The target is a TerB family tellurite resistance protein. Its binding site combines an N-terminal helix bearing aromatic and aliphatic side chains, a tryptophan and leucine patch, and a helical surface rich in acidic residues and serines.

Target sequence: MRGWLARLFGKEQRRSAGEDSVAIPSPGPVWLDPEIPDEERAVLLVRLLEDSTAREDEREDAASSLEYLCGPIVEAALIRAIRAGDFHSDLAQLCAESLAGIWAREGHVDPAFLAELRSLAKEEVFGILGARAPHLLPRGAH

The starting design is a helical minibinder of 82 residues: SLSREEQLNARMEFYGRLVLAGRRDEAAQVLEDAARLYSEADLQRILDEFRAARDASPPGDLRPHVVYNHFRRLWSRILRAR

Here is the predicted structure of the unmutated complex.
């Protein structure tokens, strides 16, 4: 890893009290803190995803970041968001992408929801599963 | 003095810090400025380095994922506008 990337993404040590320091950027959102448990991170990200008052780019980050978590609350929230975007909104497409990534990694699908897919969300899920885990797709699913 | 490559790296470190702090409009301006000043090959190198950082990220650390996704989406938009 190059030095500037290590400064940006490396382990951040707790700063000593009273240490003289260069100006520090504002702390980021709580869900980015690597020290919180993944269960808490999932709750925070689902809350952000479902918050219609949040900035769209923050909601999109939540949609994408949920791919790297797992469990029934994550998948259920992605499914709700896909439906809320009528299977074609930008946010619904990102959620479909994340859901397919989780399914491919975990080696399962929800067959009922797979059959419910349509529009751009279907294209995302079938494209990703077709490339990464084709055995999870039903025969003749095109 | 910093080389041209080191100057770009410094801009992108600052970009990443702004993204992680939630200062997304400022981050977007930094990337748009870099896209004016550096070649497409230079920005493609940065995308590849952010992707590698994402791929090396330990479980539970989403910071490289967030920076990579923000960069990829904005850089893609900039390329389409050309």
């Amino acid at each position: 890893m190059r030095g500037w990337l290590a400064r940006l993404f490396g382990k951040e040590q707790r700063r000593s009290a009273g240490e003289d320091s260069v100006a520090i950027p504002s702390p980021g959102p709580v869900w980015l803190d690597p020290e919180i448990p993944d269960e808490e991170r999932a709750v925070l990200l689902v809350r952000l995803l479902e918050d219609s008052t949040a900035r769209e780019d923050e909601r999109e980050d939540a949609a994408s970041s949920l791919e790297y978590l797992c469990g029934p609350i994550v998948e259920a929230a992605l499914i709700r968001a896909i439906r809320a975007g009528d299977f074609h909104s930008d946010l619904a497409q990102l959620c479909a992408e994340s859901l397919a990534g989780i399914w491919a990694r975990e080696g399962h699908v929800d067959p009922a929801f797979l059959a419910e897919l349509r529009s751009l969300a279907k294209e995302e899920v079938f494209g990703i599963l077709g490339a990464r885990a084709p055995h999870l797709l039903p025969r003749g699913a095109h | 003095s910093l080389s041209r490559e080191e100057q770009l790296n410094a801009r992108m470190e600052f970009y990443g810090r702004l993204v992680l702090a939630g200062r997304r409009d400022e981050a977007a301006q930094v990337l748009e400025d870099a896209a004016r000043l550096y070649s497409e090959a230079d920005l493609q190198r940065i995308l590849d380095e952010f992707r590698a950082a994402r791929d090396a990220s330990p479980p539970g650390d989403l910071r490289p994922h967030v920076v990579y996704n923000h960069f990829r989406r904005l850089w893609s938009r900039i390329l389409r506008a050309r």

All structures and outcomes here are computed predictions, not measurements. Each candidate is made from, and compared with, the best design so far, called the parent.

The first candidate combines R17Y in binder helix 1 with H65M in helix 4. Arg17 only grazes target Leu8, while His65 rests against target Tyr68. With both changes made, the binder is predicted to bind about equally well, so the parent stays. Tyr17 remains marginal, and Met65 reaches target Ser64 and Ser65 as well as Tyr68. The binder loop before helix 4 loses contact with target Arg41 and Pro34, which may offset any gain.

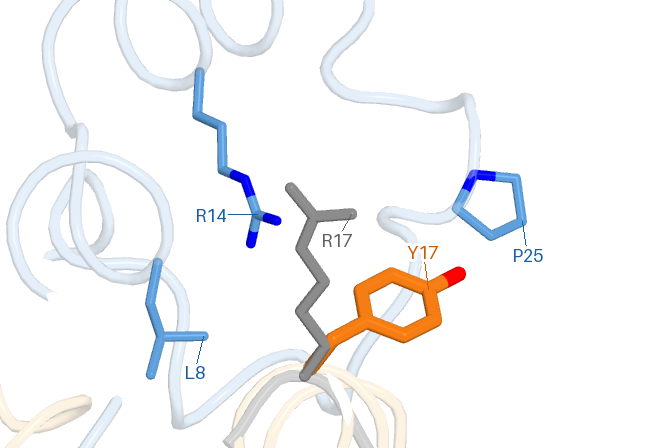
R17Y near target Leu8, Arg14 and Pro25, with the old side chain gray, the new one orange and target residues blue. Here and below, any dashes link polar atoms that lie close in one sampled model; the description keeps to bonds found in a majority of the models.

Next come G16E in helix 1 and E49D in helix 3. Gly16 hardly reaches target Leu8, while Glu49 forms a salt bridge with target Arg2 and a hydrogen bond to Trp4. Predicted binding moves downward, and the pair is dropped. Glu16 lies against Leu8, but Asp49 trades both polar links for contact with target Leu5, and binder Leu20 and Phe50 leave target Phe9. Either these losses or a carboxylate beside a hydrophobic residue could be responsible.

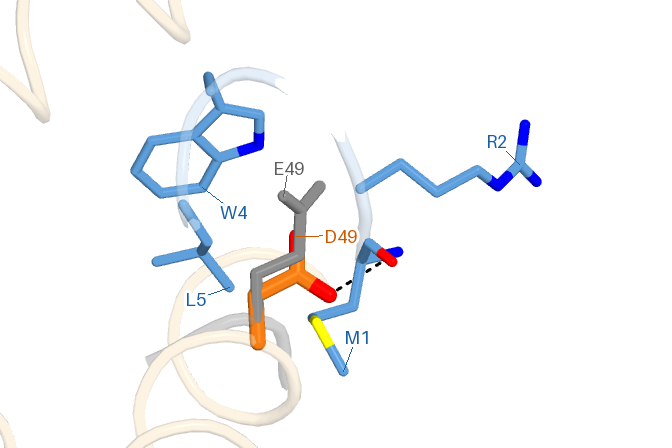
E49D with target Met1, Arg2, Trp4 and Leu5.

V66L lengthens a helix 4 side chain that sits against target Trp31 and Leu32. The computed call is improved binding, and this candidate becomes the parent. Leu66 keeps both contacts and extends to target Asp61. Further along the helix, binder Asn69 meets target Ser64 and binder Arg72 pairs with target Glu97. Leucine probably fills the hydrophobic patch more fully and seats the helix better.

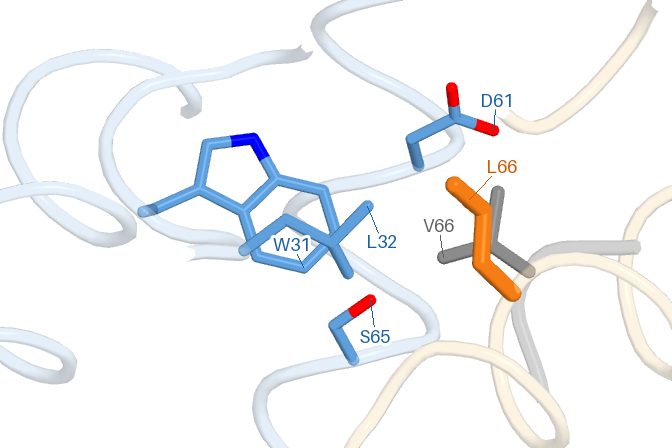
V66L with target Trp31, Leu32, Asp61 and Ser65.

I46K and L66R put positive charges at two hydrophobic positions: Ile46 in helix 3, against target Trp4, and Leu66, against target Trp31, Leu32 and Asp61. According to the prediction, this variant binds far worse than the parent. Lys46 scarcely reaches Trp4, and Arg66 gains a salt bridge with target Asp61 but loses Leu32. The ion pair probably cannot repay the lost nonpolar packing, though the cost cannot be divided between the changes.

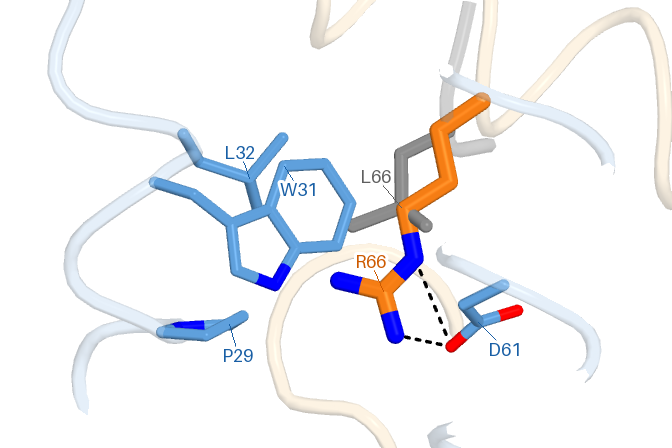
L66R with target Pro29, Trp31, Leu32 and Asp61.

H65M now appears alone, replacing the histidine that leans on target Tyr68. If this change is made, the binder is expected to bind far worse. Met65 touches target Ser65 and Tyr68 and no other contact shifts, so the contacts do not explain the drop. A flat ring may suit Tyr68 better than a flexible chain. Any such preference depends on context, since H65M is tolerated alongside R17Y in the Val66 design.

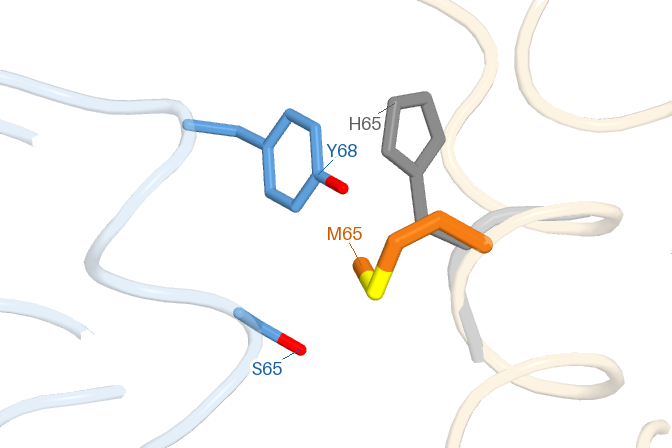
H65M with target Ser65 and Tyr68.

Another candidate pairs R54I in helix 3 with L66F. Arg54 lies against target Tyr68, and Leu66 occupies the patch at target Trp31 and Leu32. The direction for modelled binding is downward. Ile54 has no lasting target contact, whereas Phe66 keeps the same partners as leucine. The loss of arginine's reach or an awkward fit of the rigid ring could each account for this.

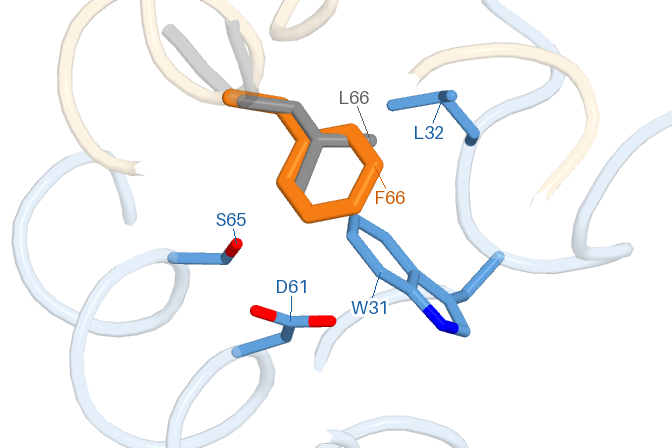
L66F with target Trp31, Leu32, Asp61 and Ser65.

R54W replaces the same neighbour of Tyr68, this time together with R63M in helix 4. Arg63 contacts target Phe9 and Leu32 and hydrogen bonds to the Phe9 backbone. The predicted call is weakened binding relative to the parent. Trp54 still meets Tyr68, but Met63 keeps only Leu32. Methionine cannot donate arginine's hydrogen bond, which is a plausible cause, although R63M is not tested alone.

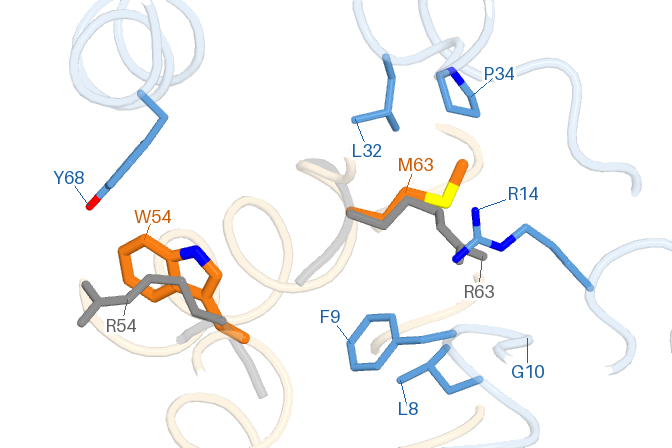
R63M and R54W with nearby target residues, including Phe9, Leu32 and Tyr68.

A53F enlarges a helix 3 alanine that touches target Phe9, while L66R again replaces the leucine at target Trp31 and Leu32. The prediction has this variant binding far worse than the parent. Phe53 adds target Met1 and Leu5, and Arg66 contacts target Pro29, Trp31 and Leu32 while pairing with Asp61. The broader contact does not account for the fall. Both Arg66 candidates fare badly, which suggests a penalty for burying charge here, but each carries a second change.

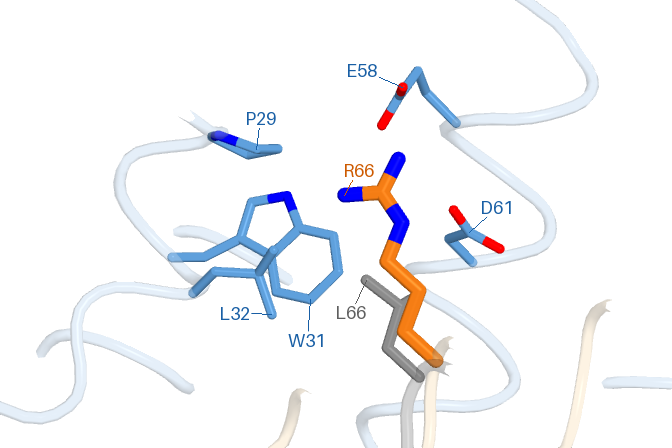
L66R with target Pro29, Trp31, Leu32, Glu58 and Asp61.

M12W places a large aromatic ring in helix 1, where methionine rests on target Trp4. With this change, the binder is predicted to bind worse. Trp12 still touches Trp4, but binder Ile46 loses its contact with that residue and binder Glu49 loses its hydrogen bond to it. The bulkier ring probably disturbs how Trp4 sits between helices 1 and 3.

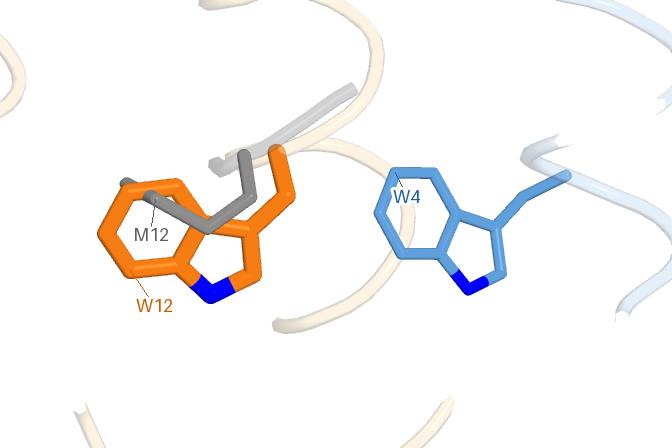
M12W with target Trp4.

L66I swaps the leucine touching target Trp31, Leu32 and Asp61 for its isomer. Computed binding goes sharply downward. Ile66 keeps Trp31 and Asp61 but loses Leu32, and binder Asn69 comes away from target Ser64. Isoleucine, like valine, branches next to the backbone, and both trail leucine. Shape therefore seems to matter here as well as hydrophobicity.

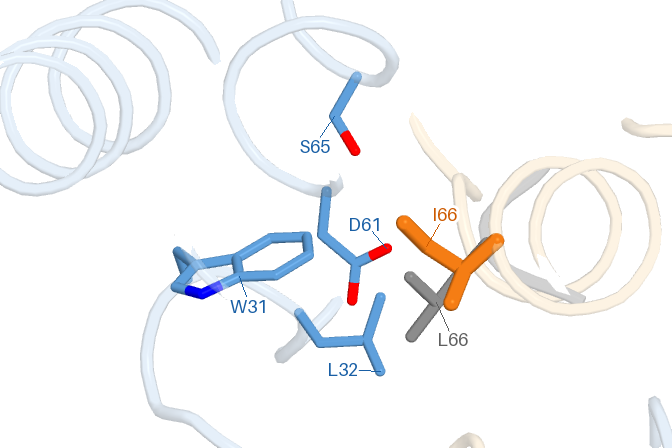
L66I with target Trp31, Leu32, Asp61 and Ser65.

H65E and N69D add two acids to helix 4, where His65 meets target Tyr68 and Asn69 meets target Ser64. The modelled call is greatly weakened binding. Glu65 stays against Tyr68, Asp69 only brushes Ser64 and Tyr68, and the salt bridges from binder Arg73 to target Asp61 and from binder Asp25 to target Arg55 disappear. Repulsion from an already acidic surface is a likely reason for the pair's result.

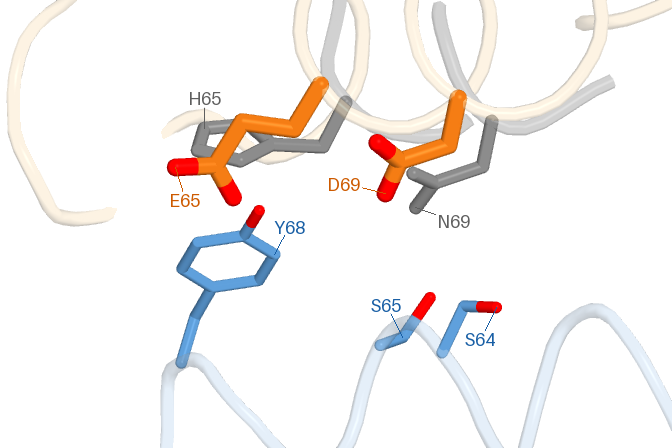
H65E and N69D with target Ser64, Ser65 and Tyr68.

E13D shortens a helix 1 residue that forms a salt bridge with target Arg7. It comes with G60A, at a loop glycine whose backbone hydrogen bonds to target Arg41. According to the prediction, the variant binds much like the parent, and it is not kept. Asp13 touches target Trp4 and pairs with Arg14 instead, while Ala60 makes no stable contact. New polar links, including one from binder Asn9 to target Arg2, may balance those lost.

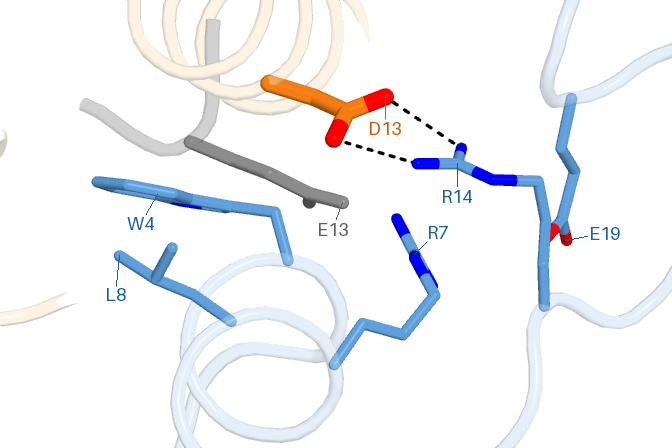
E13D with target Trp4, Arg7, Leu8, Arg14 and Glu19.

H65F exchanges the histidine beside target Tyr68 for a nonpolar ring. If it is made, the binder is expected to bind about as well, and the parent retains histidine. Phe65 preserves the Tyr68 contact. Set against methionine on the same parent, this supports the idea that a ring matters more here than histidine's polarity.

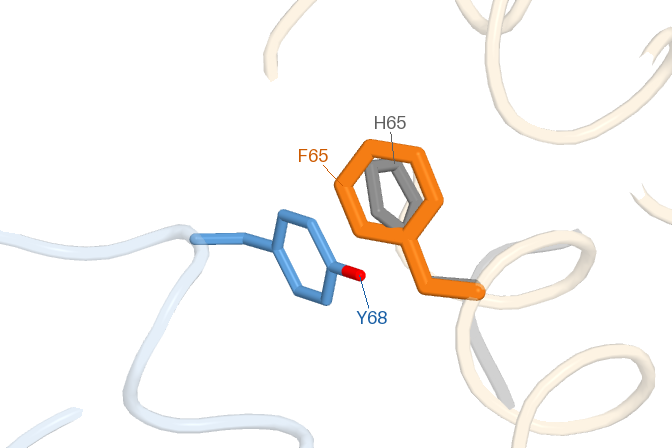
H65F with target Tyr68.

E49D returns, now with P64I in helix 4. Glu49 pairs with target Arg2 and hydrogen bonds to Trp4, and Pro64 sits against target Phe9. Predicted binding moves upward, and both changes join V66L in the parent. Asp49 keeps the salt bridge but not the hydrogen bond, Ile64 stays on Phe9, and binder His65 gains a hydrogen bond to target Tyr68. Isoleucine may give Phe9 a better nonpolar surface. E49D also occurs in a losing pair, which points toward P64I without isolating it.

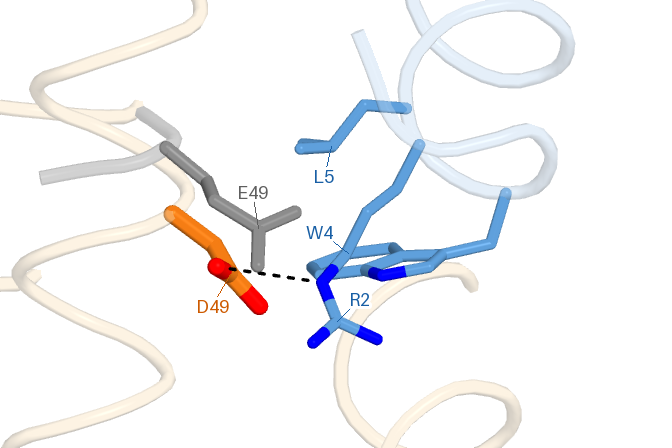
E49D with target Arg2, Trp4 and Leu5.

G16L in helix 1 is combined with H70V in helix 4. Gly16 is only just in reach of target Leu8, as His70 is of target Asp61. The computed call is improved binding, and both changes are carried forward. Leu16 now nestles against Leu8, binder Glu13 also meets it, and binder Asp49 hydrogen bonds to target Trp4. Val70 remains peripheral. Nonpolar cover for Leu8, which glutamate at position 16 would supply less well, is a likely reason, though H70V may contribute.

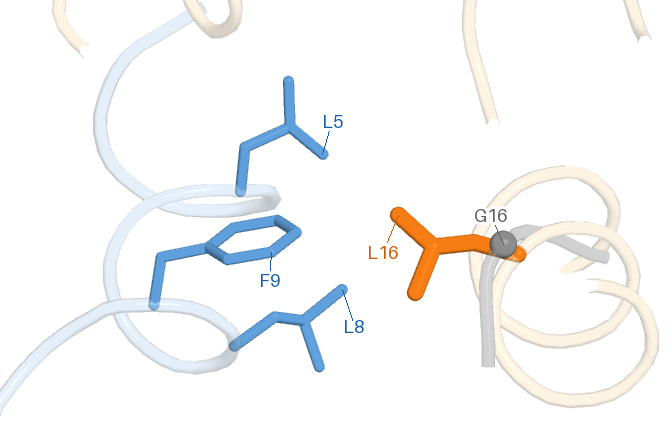
G16L with target Leu5, Leu8 and Phe9.

D25R reverses a charge in helix 2, where Asp25 pairs with target Arg55 but also lies close to target Asp57. The prediction shows essentially no difference in binding, so the parent stays. Arg25 has no persistent contact with the target. Removing an attraction and a repulsion together may leave little net effect.

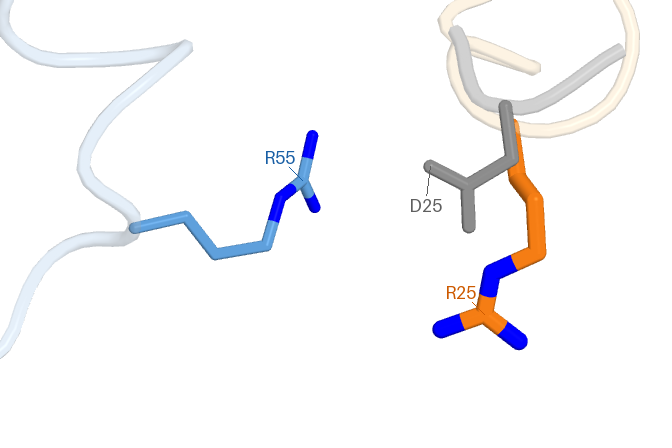
D25R with target Arg55.

The best design overall carries G16L, E49D, P64I, V66L and H70V. It is predicted to bind far better than the start, and its interface is modelled with confidence.

Final sequence: SLSREEQLNARMEFYLRLVLAGRRDEAAQVLEDAARLYSEADLQRILDDFRAARDASPPGDLRIHLVYNVFRRLWSRILRAR

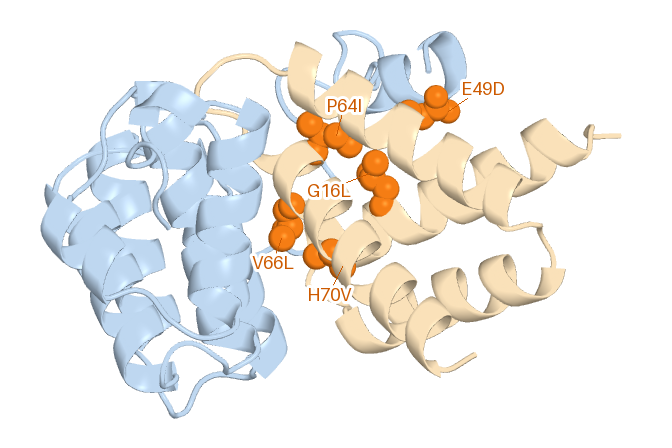
The final complex, with the target pale blue, the binder pale orange and side chains that differ from the start as orange spheres.

The predictions favor a binder that covers the target's N-terminal helix with well-fitted nonpolar side chains. Binder Met12, Ile46 and Phe50 surround target Trp4, with a hydrogen bond from Asp49, while binder Leu16 covers target Leu8 and binder Ile64 meets target Phe9. Support for Leu16, Asp49 and Ile64 comes only from paired changes.

On helix 4, the clearest preference is leucine at position 66, against target Trp31 and Leu32. With that leucine present, position 65 does best with a ring, histidine or phenylalanine, beside target Tyr68. Binder Arg24, Arg72 and Arg73 complement the acidic surface around target Glu60, Asp61 and Glu97, although none is varied here. Binder Glu13, Asp25 and Gly60 tolerate the replacements tried.

The predictions disfavor valine or isoleucine at binder position 66, tryptophan at 12, and methionine at 65 next to Leu66. On the less direct evidence of paired changes, they also argue against positive charge at 46 or 66, phenylalanine at 66, acids at 16, 65 and 69, and replacing Arg54 or Arg63.